Q: The target is an MPN domain-containing protein from Paremcibacter congregatus: MMQLILSDKLMTQICHHVAADYPREACGLLIGLRDGGDEGQVTGVVPSPNMAADPHVSFEIDPALILKYHKQLRDKDDIILGHYHSHPEGLARPSDRDRQQNYDPAMVWVIVQVSKGHIGGVKAFLAPETQADFDVVPIVLF

The starting binder is an antibody Fv: VH: EVQLQQSGAELVKPGASVKLSCTASGFTFTNHYMHWVKQRPEQGLEWIGRINAHNGYTRYDPKFQGKATITADTSSNSAYLQVSSLTSEDTAVYYCARNRLLPRPLDYWGQGTSVTVSS VL: DIQMTQTTSSLSASLGDRVTISCRASQDISIYVNWYQQKPDGTVKLLIYYVEIPKSGVPSRFSGSGSGTDYSLTISNLEQEDVATYFCQQAKGSVWTFGGGTKLEIK

The two are predicted to dock like this:
């Protein structure tokens, strides 16, 4: 994937959720379009409760929310393109825990660094198809 | 309309190789994974593996590593399955199927290709 | 690898009956369960994905349920065209696996 297209409005929505949930990991779904694996376009952001047993160090998107959006997107061009989550006091890159929980190859990951309630950085990645590392994906704002 | 058309039946000898084809139409080939599934006579379905039709990355069930090779050709919208060092255990119907990008059901299947390994 | 078990290999039922086909996963697979129908001629079609979502065009008499490790497919008001083998499949793991199948026949 060469780039992830994301509007300023949707980026603001992600960052607002991340800041509000600090010091817990925030998470949610990215709804969008994917063209031949070359380009992703985020068309919607769906905040999720973090269902993880310890939401300060891990994330789990609510399975009921995932199911709801699979139903709503049935037979549409928009898909669950990926997800976002935050790293409180961590780096905007996949952690060892994130790598161990990569069950959905080719999914887009947006990782948001947050420190003391302030956004430190936002990066996108493409989940690996093999045991290789995650590929960095440039975010293009509009 | 979405179609996956598979190559015709094969009768092959032990120790040989066979290459099966699956030609896609009615959808954007490079937005999908192409999968191969094996079914031995009177048996269930076994997932062999898949290929990303855009970048060529594959994933296999470990049972098929070194036995099966999945490839794709974007110019012909086709996926291929090569099965090597054939034995009687490879006598099966081989299906191709696709899944759309996330979520991942196998929403369309080819008609199957019968391979018979006979001495 | 995540194993999928369908303990019932075959069922006989009458037209109009309600039948339930069970599937068990070796670990929690959340919503990532799909159901396929294989007709006697070998044709395979997706019926239900993510536990309970019918593919477009699937008759309303087909429904799915379950969570965790236990899942089922229910066929209400059985029709002659429902003679088939039914497979569950998990899509949570990096290696996809099918149940052994349940063959449904009409008496």
């Amino acid at each position: 994937m060469m780039q992830l297209i994301l509007s300023d409005k949707l980026m603001t929505q992600i960052c607002h959720h991340v800041a509000a949930d600090y010091p817990r990991e925030a998470c949610g779904l990215l709804i969008g379009l994917r063209d031949g694996g070359d380009e992703g376009q985020v068309t919607g952001v769906v905040p999720s409760p973090n269902m993880a047993a310890d939401p300060h160090v891990s994330f789990e998107i609510d399975p009921a929310l995932i199911l709801k959006y699979h139903k709503q997107l049935r037979d549409k061009d928009d898909i669950i393109l990926g997800h976002y989550h935050s790293h409180p006091e961590g780096l905007a890159r996949p952690s060892d825990r994130d790598r161990q929980q990569n069950y959905d190859p080719a999914m887009v990951w947006v990782i948001v660094q947050v420190s003391k309630g302030h956004i430190g950085g936002v990066k996108a990645f493409l989940a690996p198809e093999t045991q290789a590392d995650f590929d960095v994906v440039p975010i293009v704002l509009f | 309309e979405v179609q996956l058309q598979q190559s015709g039946a094969e009768l092959v000898k032990p120790g040989a190789s066979v290459k099966l084809s699956c030609t896609a139409s009615g959808f954007t080939f490079t937005n999908h994974y192409m999968h191969w599934v094996k079914q031995r006579p009177e048996q269930g379905l076994e997932w062999i593996g898949r290929i990303n039709a855009h970048n060529g990355y594959t994933r296999y069930d470990p049972k098929f590593q070194g036995k099966a090779t999945i490839t794709a050709d974007t110019s012909s919208n086709s996926a291929y399955l090569q099965v090597s060092s054939l034995t009687s255990e490879d006598t099966a119907v081989y299906y191709c199927a696709r899944n759309r990008l996330l979520p991942r059901p196998l929403d369309y299947w080819g008609q199957g290709t019968s391979v018979t390994v006979s001495s | 690898d995540i194993q999928m078990t369908q303990t019932t290999s075959s069922l006989s039922a009458s037209l109009g009956d309600r039948v339930t086909i069970s599937c068990r996963a070796s670990q929690d697979i959340s919503i990532y369960v799909n159901w396929y129908q294989q007709k006697p001629d070998g044709t395979v079609k997706l019926l239900i994905y993510y536990v309970e979502i019918p593919k477009s065009g699937v008759p309303s008499r087909f429904s799915g349920s379950g969570s965790g490790t236990d899942y089922s497919l229910t066929i209400s008001n059985l029709e002659q065209e429902d003679v088939a083998t039914y497979f569950c499949q998990q899509a949570k793991g990096s290696v996809w696996t099918f149940g052994g199948g349940t063959k449904l026949e009409i008496k």

How does it sit on the target?

A: Every structure and effect here is a model's prediction, with no binding measured. Binder residues are marked HC for heavy chain or LC for light chain, and numbering is sequential along each chain.

The light chain covers a helical patch. LC I31, Y50, E52 and I53 lie against target I66, L67, H70 and K71, with a salt bridge from LC E52 to target K71. On the heavy side, HC Y33 and N52 hydrogen-bond to target loop residue E129, while HC L102 rests on target A106 and M107 in a strand.

Q: What do HC T30->D and LC Y50->W do?

A: Predicted binding is much weaker. LC Y50, in CDR-L2, lies against target H70, whereas HC T30 only grazes target G36. The variant cannot be placed reliably. The larger tryptophan ring may fit poorly, but either swap could be responsible.

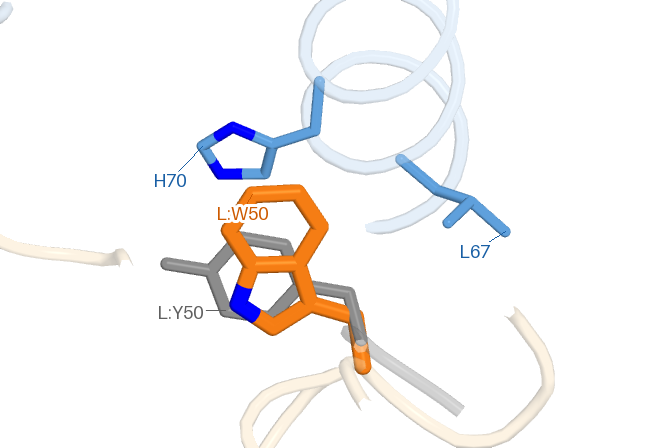
LC Y50->W, with the old side chain in gray, the new one in orange, and target L67 and H70 in blue. The close-ups each come from a single predicted structure, whose polar contacts are dashed; the text counts only contacts that most of the models share.

Q: How about LC Y32->H with LC E52->M?

A: Predicted affinity falls sharply, and no dependable pose emerges. LC Y32 only brushes target I66, but LC E52 pairs with target K71. Uncharged methionine cannot keep that salt bridge, which plausibly contributes.

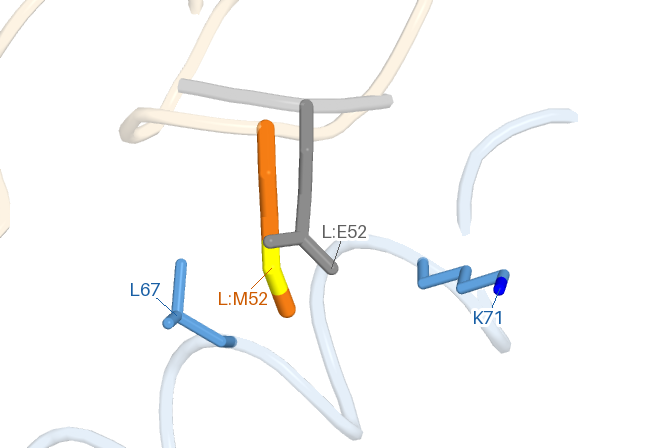
LC E52->M beside target L67 and K71.

Q: And HC L101->G, HC R104->Y and LC S30->R?

A: The predicted effect is negative. At the start, HC L101 skims target R34 and I79, LC S30 skims target P63, and HC R104 has no steady partner. These faint contacts explain little, and the new pose is uncertain, though glycine might loosen CDR-H3.

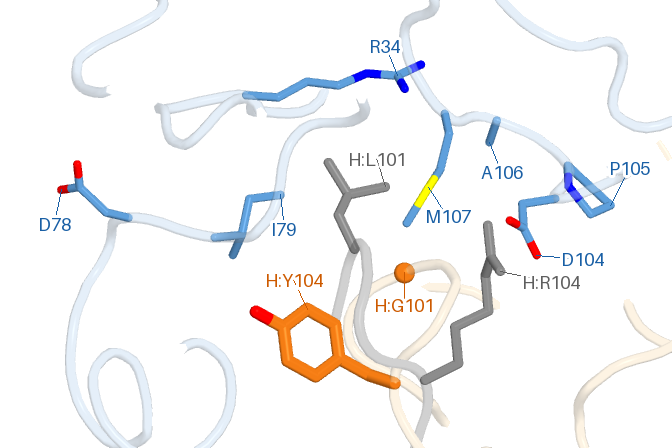
HC R104->Y and HC L101->G, with target residues including R34, I79 and D104.

Q: What comes of HC N31->R, HC Y33->I and HC L101->I?

A: By the model, this variant is far less likely to bind, and its placement is unresolved. In CDR-H1, HC N31 hydrogen-bonds to the backbone of target G36, and HC Y33 to target E129. An isoleucine side chain offers that carboxylate no donor, which may be part of the cost.

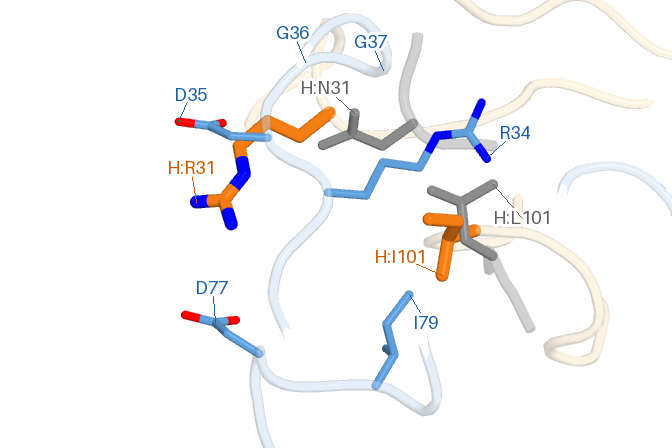
HC N31->R and HC L101->I near target R34, G36 and I79.

Q: What about HC N99->S, HC L102->K and HC P103->L?

A: Predicted binding is stronger, and this CDR-H3 variant becomes the baseline. HC K102 keeps leucine's contacts with target A106 and M107, adds target I79 and L81, and hydrogen-bonds to the backbone of target A106. Lysine's long hydrocarbon stem and polar tip seem to suit this spot, despite the nearby positive charge of target R34.

HC L103 touches target H70 less than proline does, HC S99 has no steady partner, and HC N31 loses its hydrogen bond. The lysine is a plausible source of the gain, but no variant isolates it.

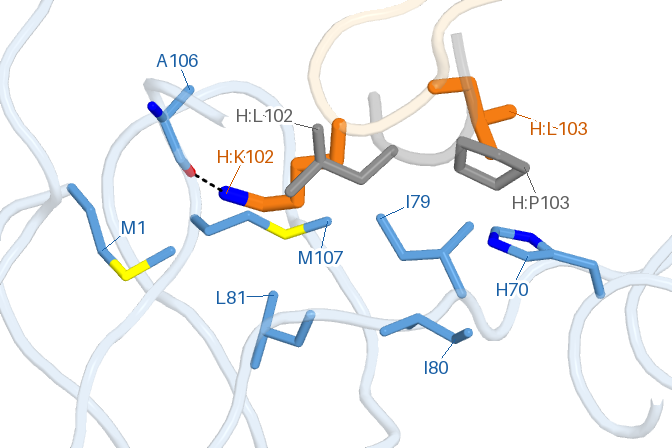
HC L102->K and HC P103->L among target H70, I79, L81, A106 and M107.

Q: From there, what do HC R50->W, HC L101->M and HC R104->A give?

A: Predicted affinity falls. In this baseline HC R104 forms a salt bridge with target D104, which alanine gives up. HC M101 gains contact with target D104 and A106, and HC W50 stays peripheral. The pose shifts, and HC K102 loses its backbone hydrogen bond and its contact with target L81. The added packing apparently fails to repay those losses.

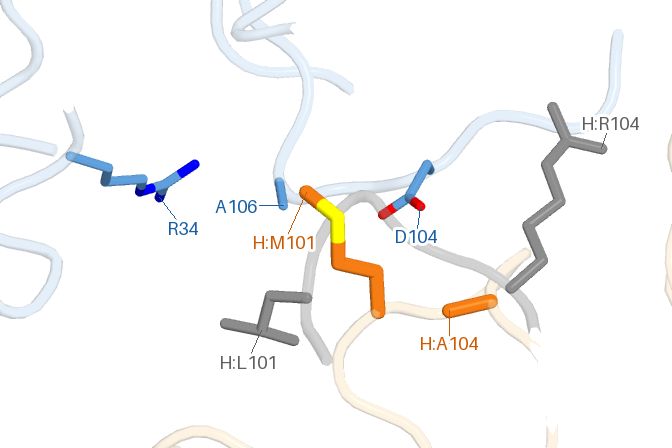
HC L101->M and HC R104->A with target R34, D104 and A106.

Q: How do HC R100->S, LC S30->R and LC Y50->V fare?

A: The predicted effect is strongly negative, with no trustworthy pose. HC R100 and LC S30 make only glancing contacts, so losing the LC Y50 ring against target H70 is the more obvious suspect.

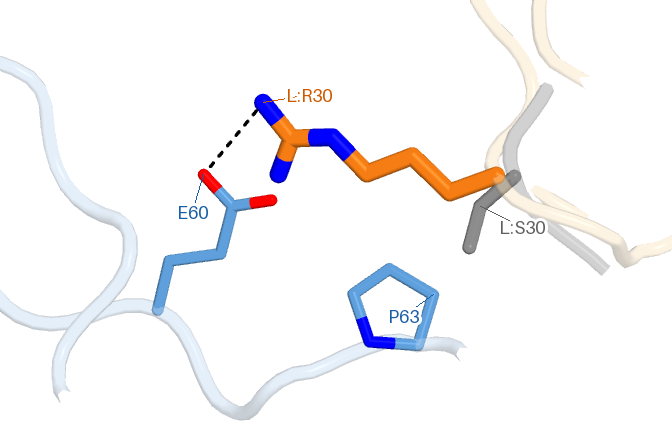
LC S30->R near target E60 and P63.

Q: And HC L103->D, LC Y32->H and LC Y49->M?

A: Binding is predicted to be weaker. In a shifted pose, LC H32 hydrogen-bonds to the backbone of target Y103, and framework residue LC M49 settles against target R74. However, HC D103 sits near the equally negative target D104, and HC K102 again loses its hydrogen bond and its contact with target L81. These costs may outweigh the new contacts.

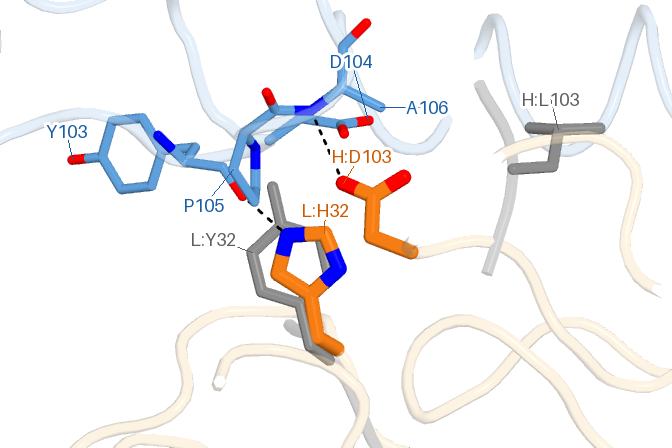
HC L103->D and LC Y32->H by target Y103, D104 and A106, with the old binder laid onto the new pose.

Q: What happens with HC L101->Y and LC I53->D?

A: Modelled affinity drops steeply, and the binder finds no clear position. HC L101 is marginal, but LC I53 nestles among target L67, H70 and K71. Aspartate there probably sacrifices hydrophobic packing and partly buries a charge.

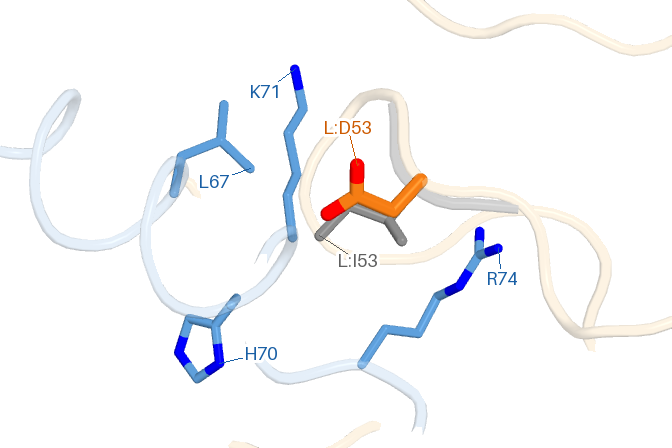
LC I53->D with target L67, H70, K71 and R74, the variant laid onto the baseline's pose.

Q: What of HC Y57->R, HC L101->N and LC S30->N?

A: The model makes this variant much less likely to bind. Of the three, only HC Y57 in CDR-H2 has a substantial contact, against target E129. Arginine might seem a good partner for glutamate, but without a reliable pose the cause stays open.

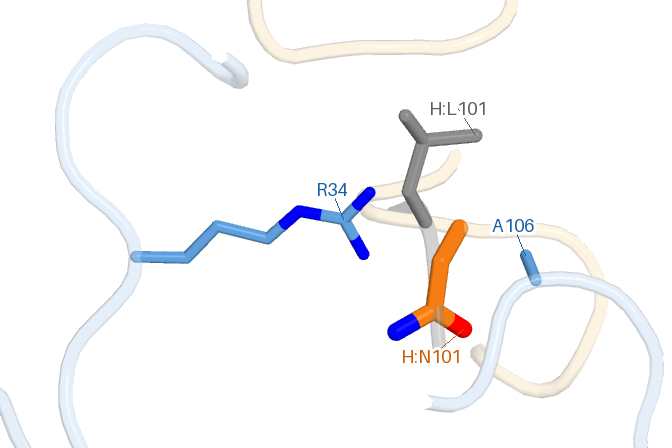
HC L101->N with target R34 and A106.

Q: How about HC N52->Y and LC Y50->F?

A: Predicted binding is far weaker, and the docking is uncertain. The compact HC N52 hydrogen-bonds to target E129, where tyrosine may be too bulky. LC F50 keeps a ring for target H70 but lacks the hydroxyl, which could also matter.

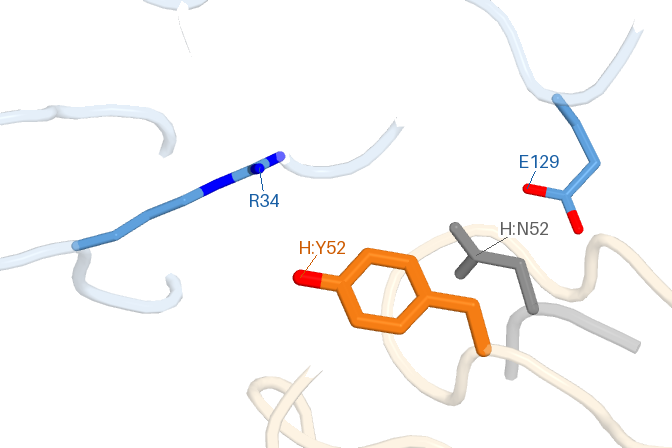
HC N52->Y with target R34 and E129.

Q: And LC S30->I with LC Y50->D?

A: There is a large negative predicted effect, with no settled pose. LC S30 is at the fringe, near target P63. Small, charged aspartate probably cannot replace the broad face that LC Y50 presents to target H70.

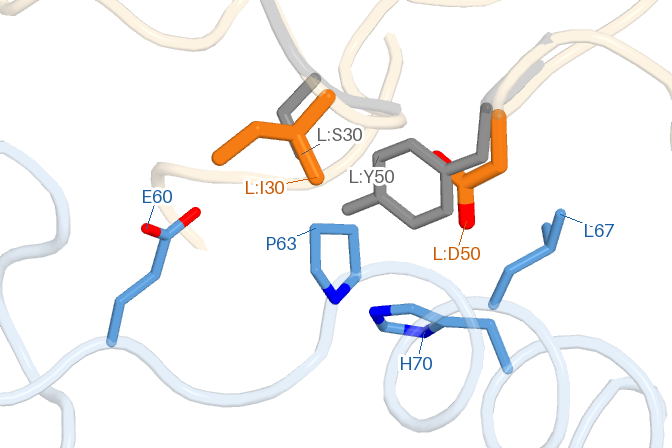
LC Y50->D and LC S30->I with target E60, P63, L67 and H70, the variant laid onto the baseline's pose.

Q: What do HC Y57->H and HC R100->S do?

A: Predicted affinity is essentially unchanged, so the baseline stays. HC H57 lies against target E129 as tyrosine does, suggesting that another ring can serve. HC S100 gives up only a faint touch on target I79. Some neighbouring contacts with target E129 go, perhaps offset by HC K102 no longer sitting close to target R34.

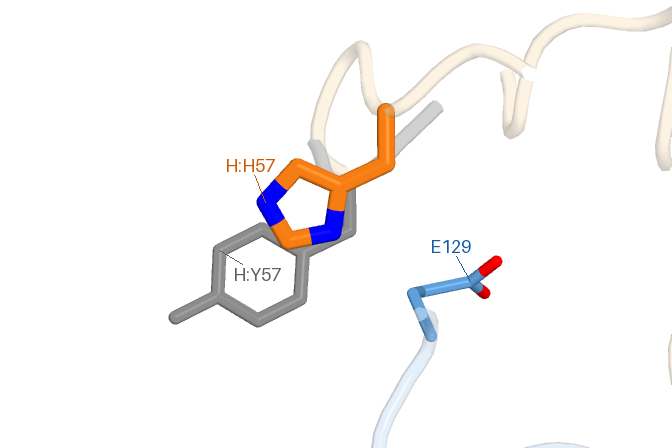
HC Y57->H beside target E129.

Q: What about LC V51->I and LC S94->T?

A: Predicted affinity rises, and both swaps join the baseline. Their own contacts do not explain it: LC 51 has no steady partner and LC 94 just brushes target Y103, before and after. The effect may be indirect. HC Y57 gains contact with target T130, HC R100 meets target R34, and HC K102 is clear of that arginine, though HC R59 loses its hydrogen bond to the backbone of target E129.

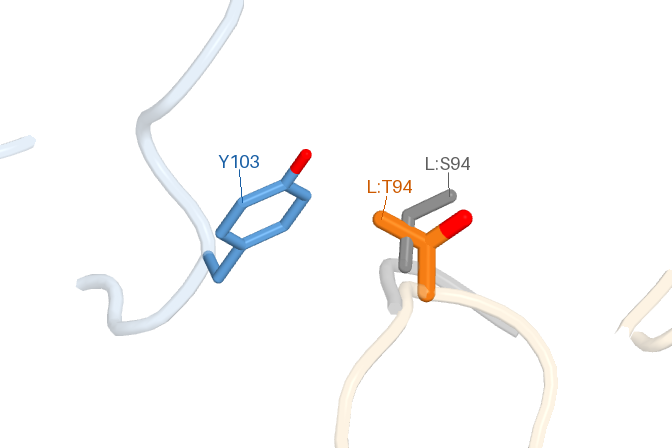
LC S94->T beside target Y103.

Q: How do HC R100->D and LC E52->R turn out?

A: Predicted binding is much weaker, with no credible placement. HC D100 could in principle relieve the like-charge pairing of HC R100 with target R34. But LC R52 replaces the salt-bridge partner of target K71 with a positive charge, which is the likelier problem.

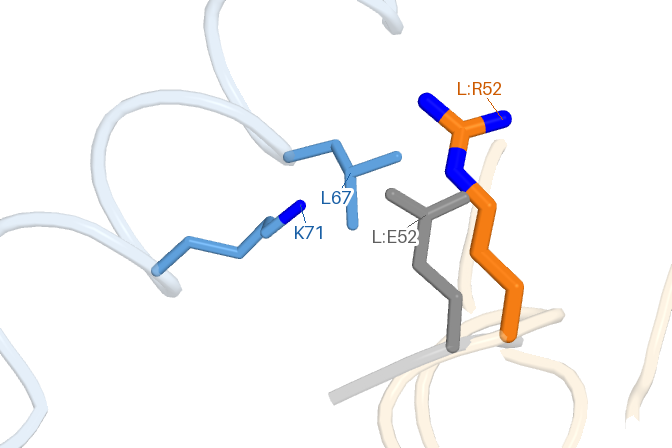
LC E52->R with target L67 and K71.

Q: And LC Y50->S with LC K92->N?

A: This variant is far less likely to bind, by the model, and its pose is undetermined. LC K92 in CDR-L3 only grazes target Y103 in this baseline, so suspicion again falls on removing the ring beside target H70.

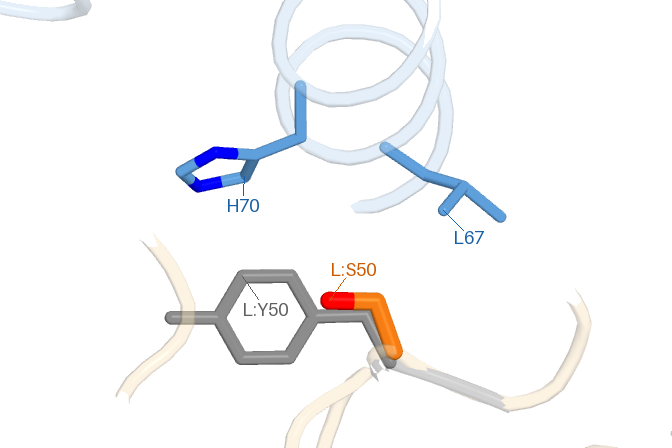
LC Y50->S with target L67 and H70, the variant laid onto the baseline's pose.

Q: What follows from HC Y33->R and HC H54->S?

A: The predicted effect is positive, and both swaps are kept. HC R33 turns tyrosine's hydrogen bond with target E129 into a salt bridge and also hydrogen-bonds to the backbone of target P105. HC R59 regains its backbone bond, while HC K102 and LC T94 close in on target I79 and Y103, respectively. HC 54 has no steady contact before or after, so arginine's charge and reach seem the likelier explanation, though the swaps are not separated.

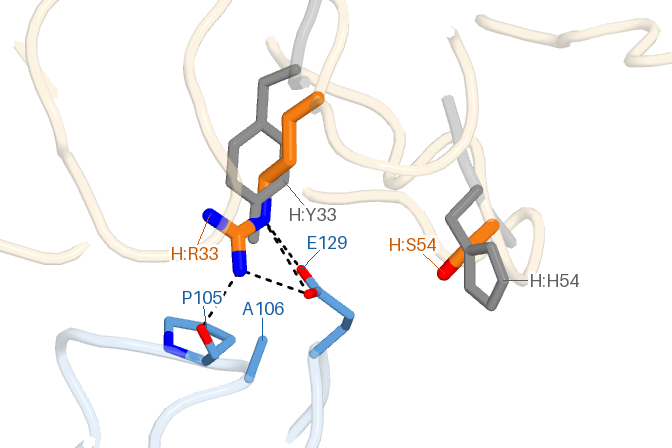
HC Y33->R and HC H54->S with target P105, A106 and E129.

Q: Which design comes out best overall?

A: This latest baseline, whose predicted binding is far stronger than the starting design's: VH: EVQLQQSGAELVKPGASVKLSCTASGFTFTNHRMHWVKQRPEQGLEWIGRINASNGYTRYDPKFQGKATITADTSSNSAYLQVSSLTSEDTAVYYCARSRLKLRPLDYWGQGTSVTVSS VL: DIQMTQTTSSLSASLGDRVTISCRASQDISIYVNWYQQKPDGTVKLLIYYIEIPKSGVPSRFSGSGSGTDYSLTISNLEQEDVATYFCQQAKGTVWTFGGGTKLEIK

It carries HC Y33->R, H54->S, N99->S, L102->K and P103->L, plus LC V51->I and S94->T, and its interface is modelled with confidence.

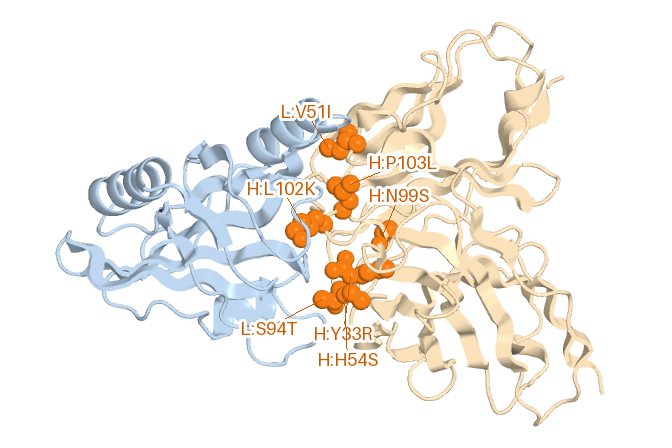
The whole final complex, with the target pale blue, the binder pale orange and side chains that differ from the start as orange spheres.

Q: So what does this target want from a binder?

A: The swaps come in groups, so preferences at single positions are inferences. Along the target helix, the predictions favor hydrophobic LC I31 and I53 around target L67, tyrosine at LC 50 against target H70, and an acid at LC 52 for target K71. The backbone of LC P54 adds a hydrogen bond to target R74.

Around target E129, they favor arginine at HC 33, a compact hydrogen-bonding residue at HC 52 and a ring at HC 57, with HC R59 reaching the backbone. In CDR-H3, they favor lysine at HC 102, lying along target I79, L81 and M107 and bonding to the backbone of target A106, and arginine at HC 104 for target D104.

The predictions argue against replacing LC Y50, removing or reversing the charge of LC E52, putting an acid at LC 53 or HC 103, adding bulk at HC 52, and trading the polar contacts of HC 33 or HC 104 for hydrophobic side chains.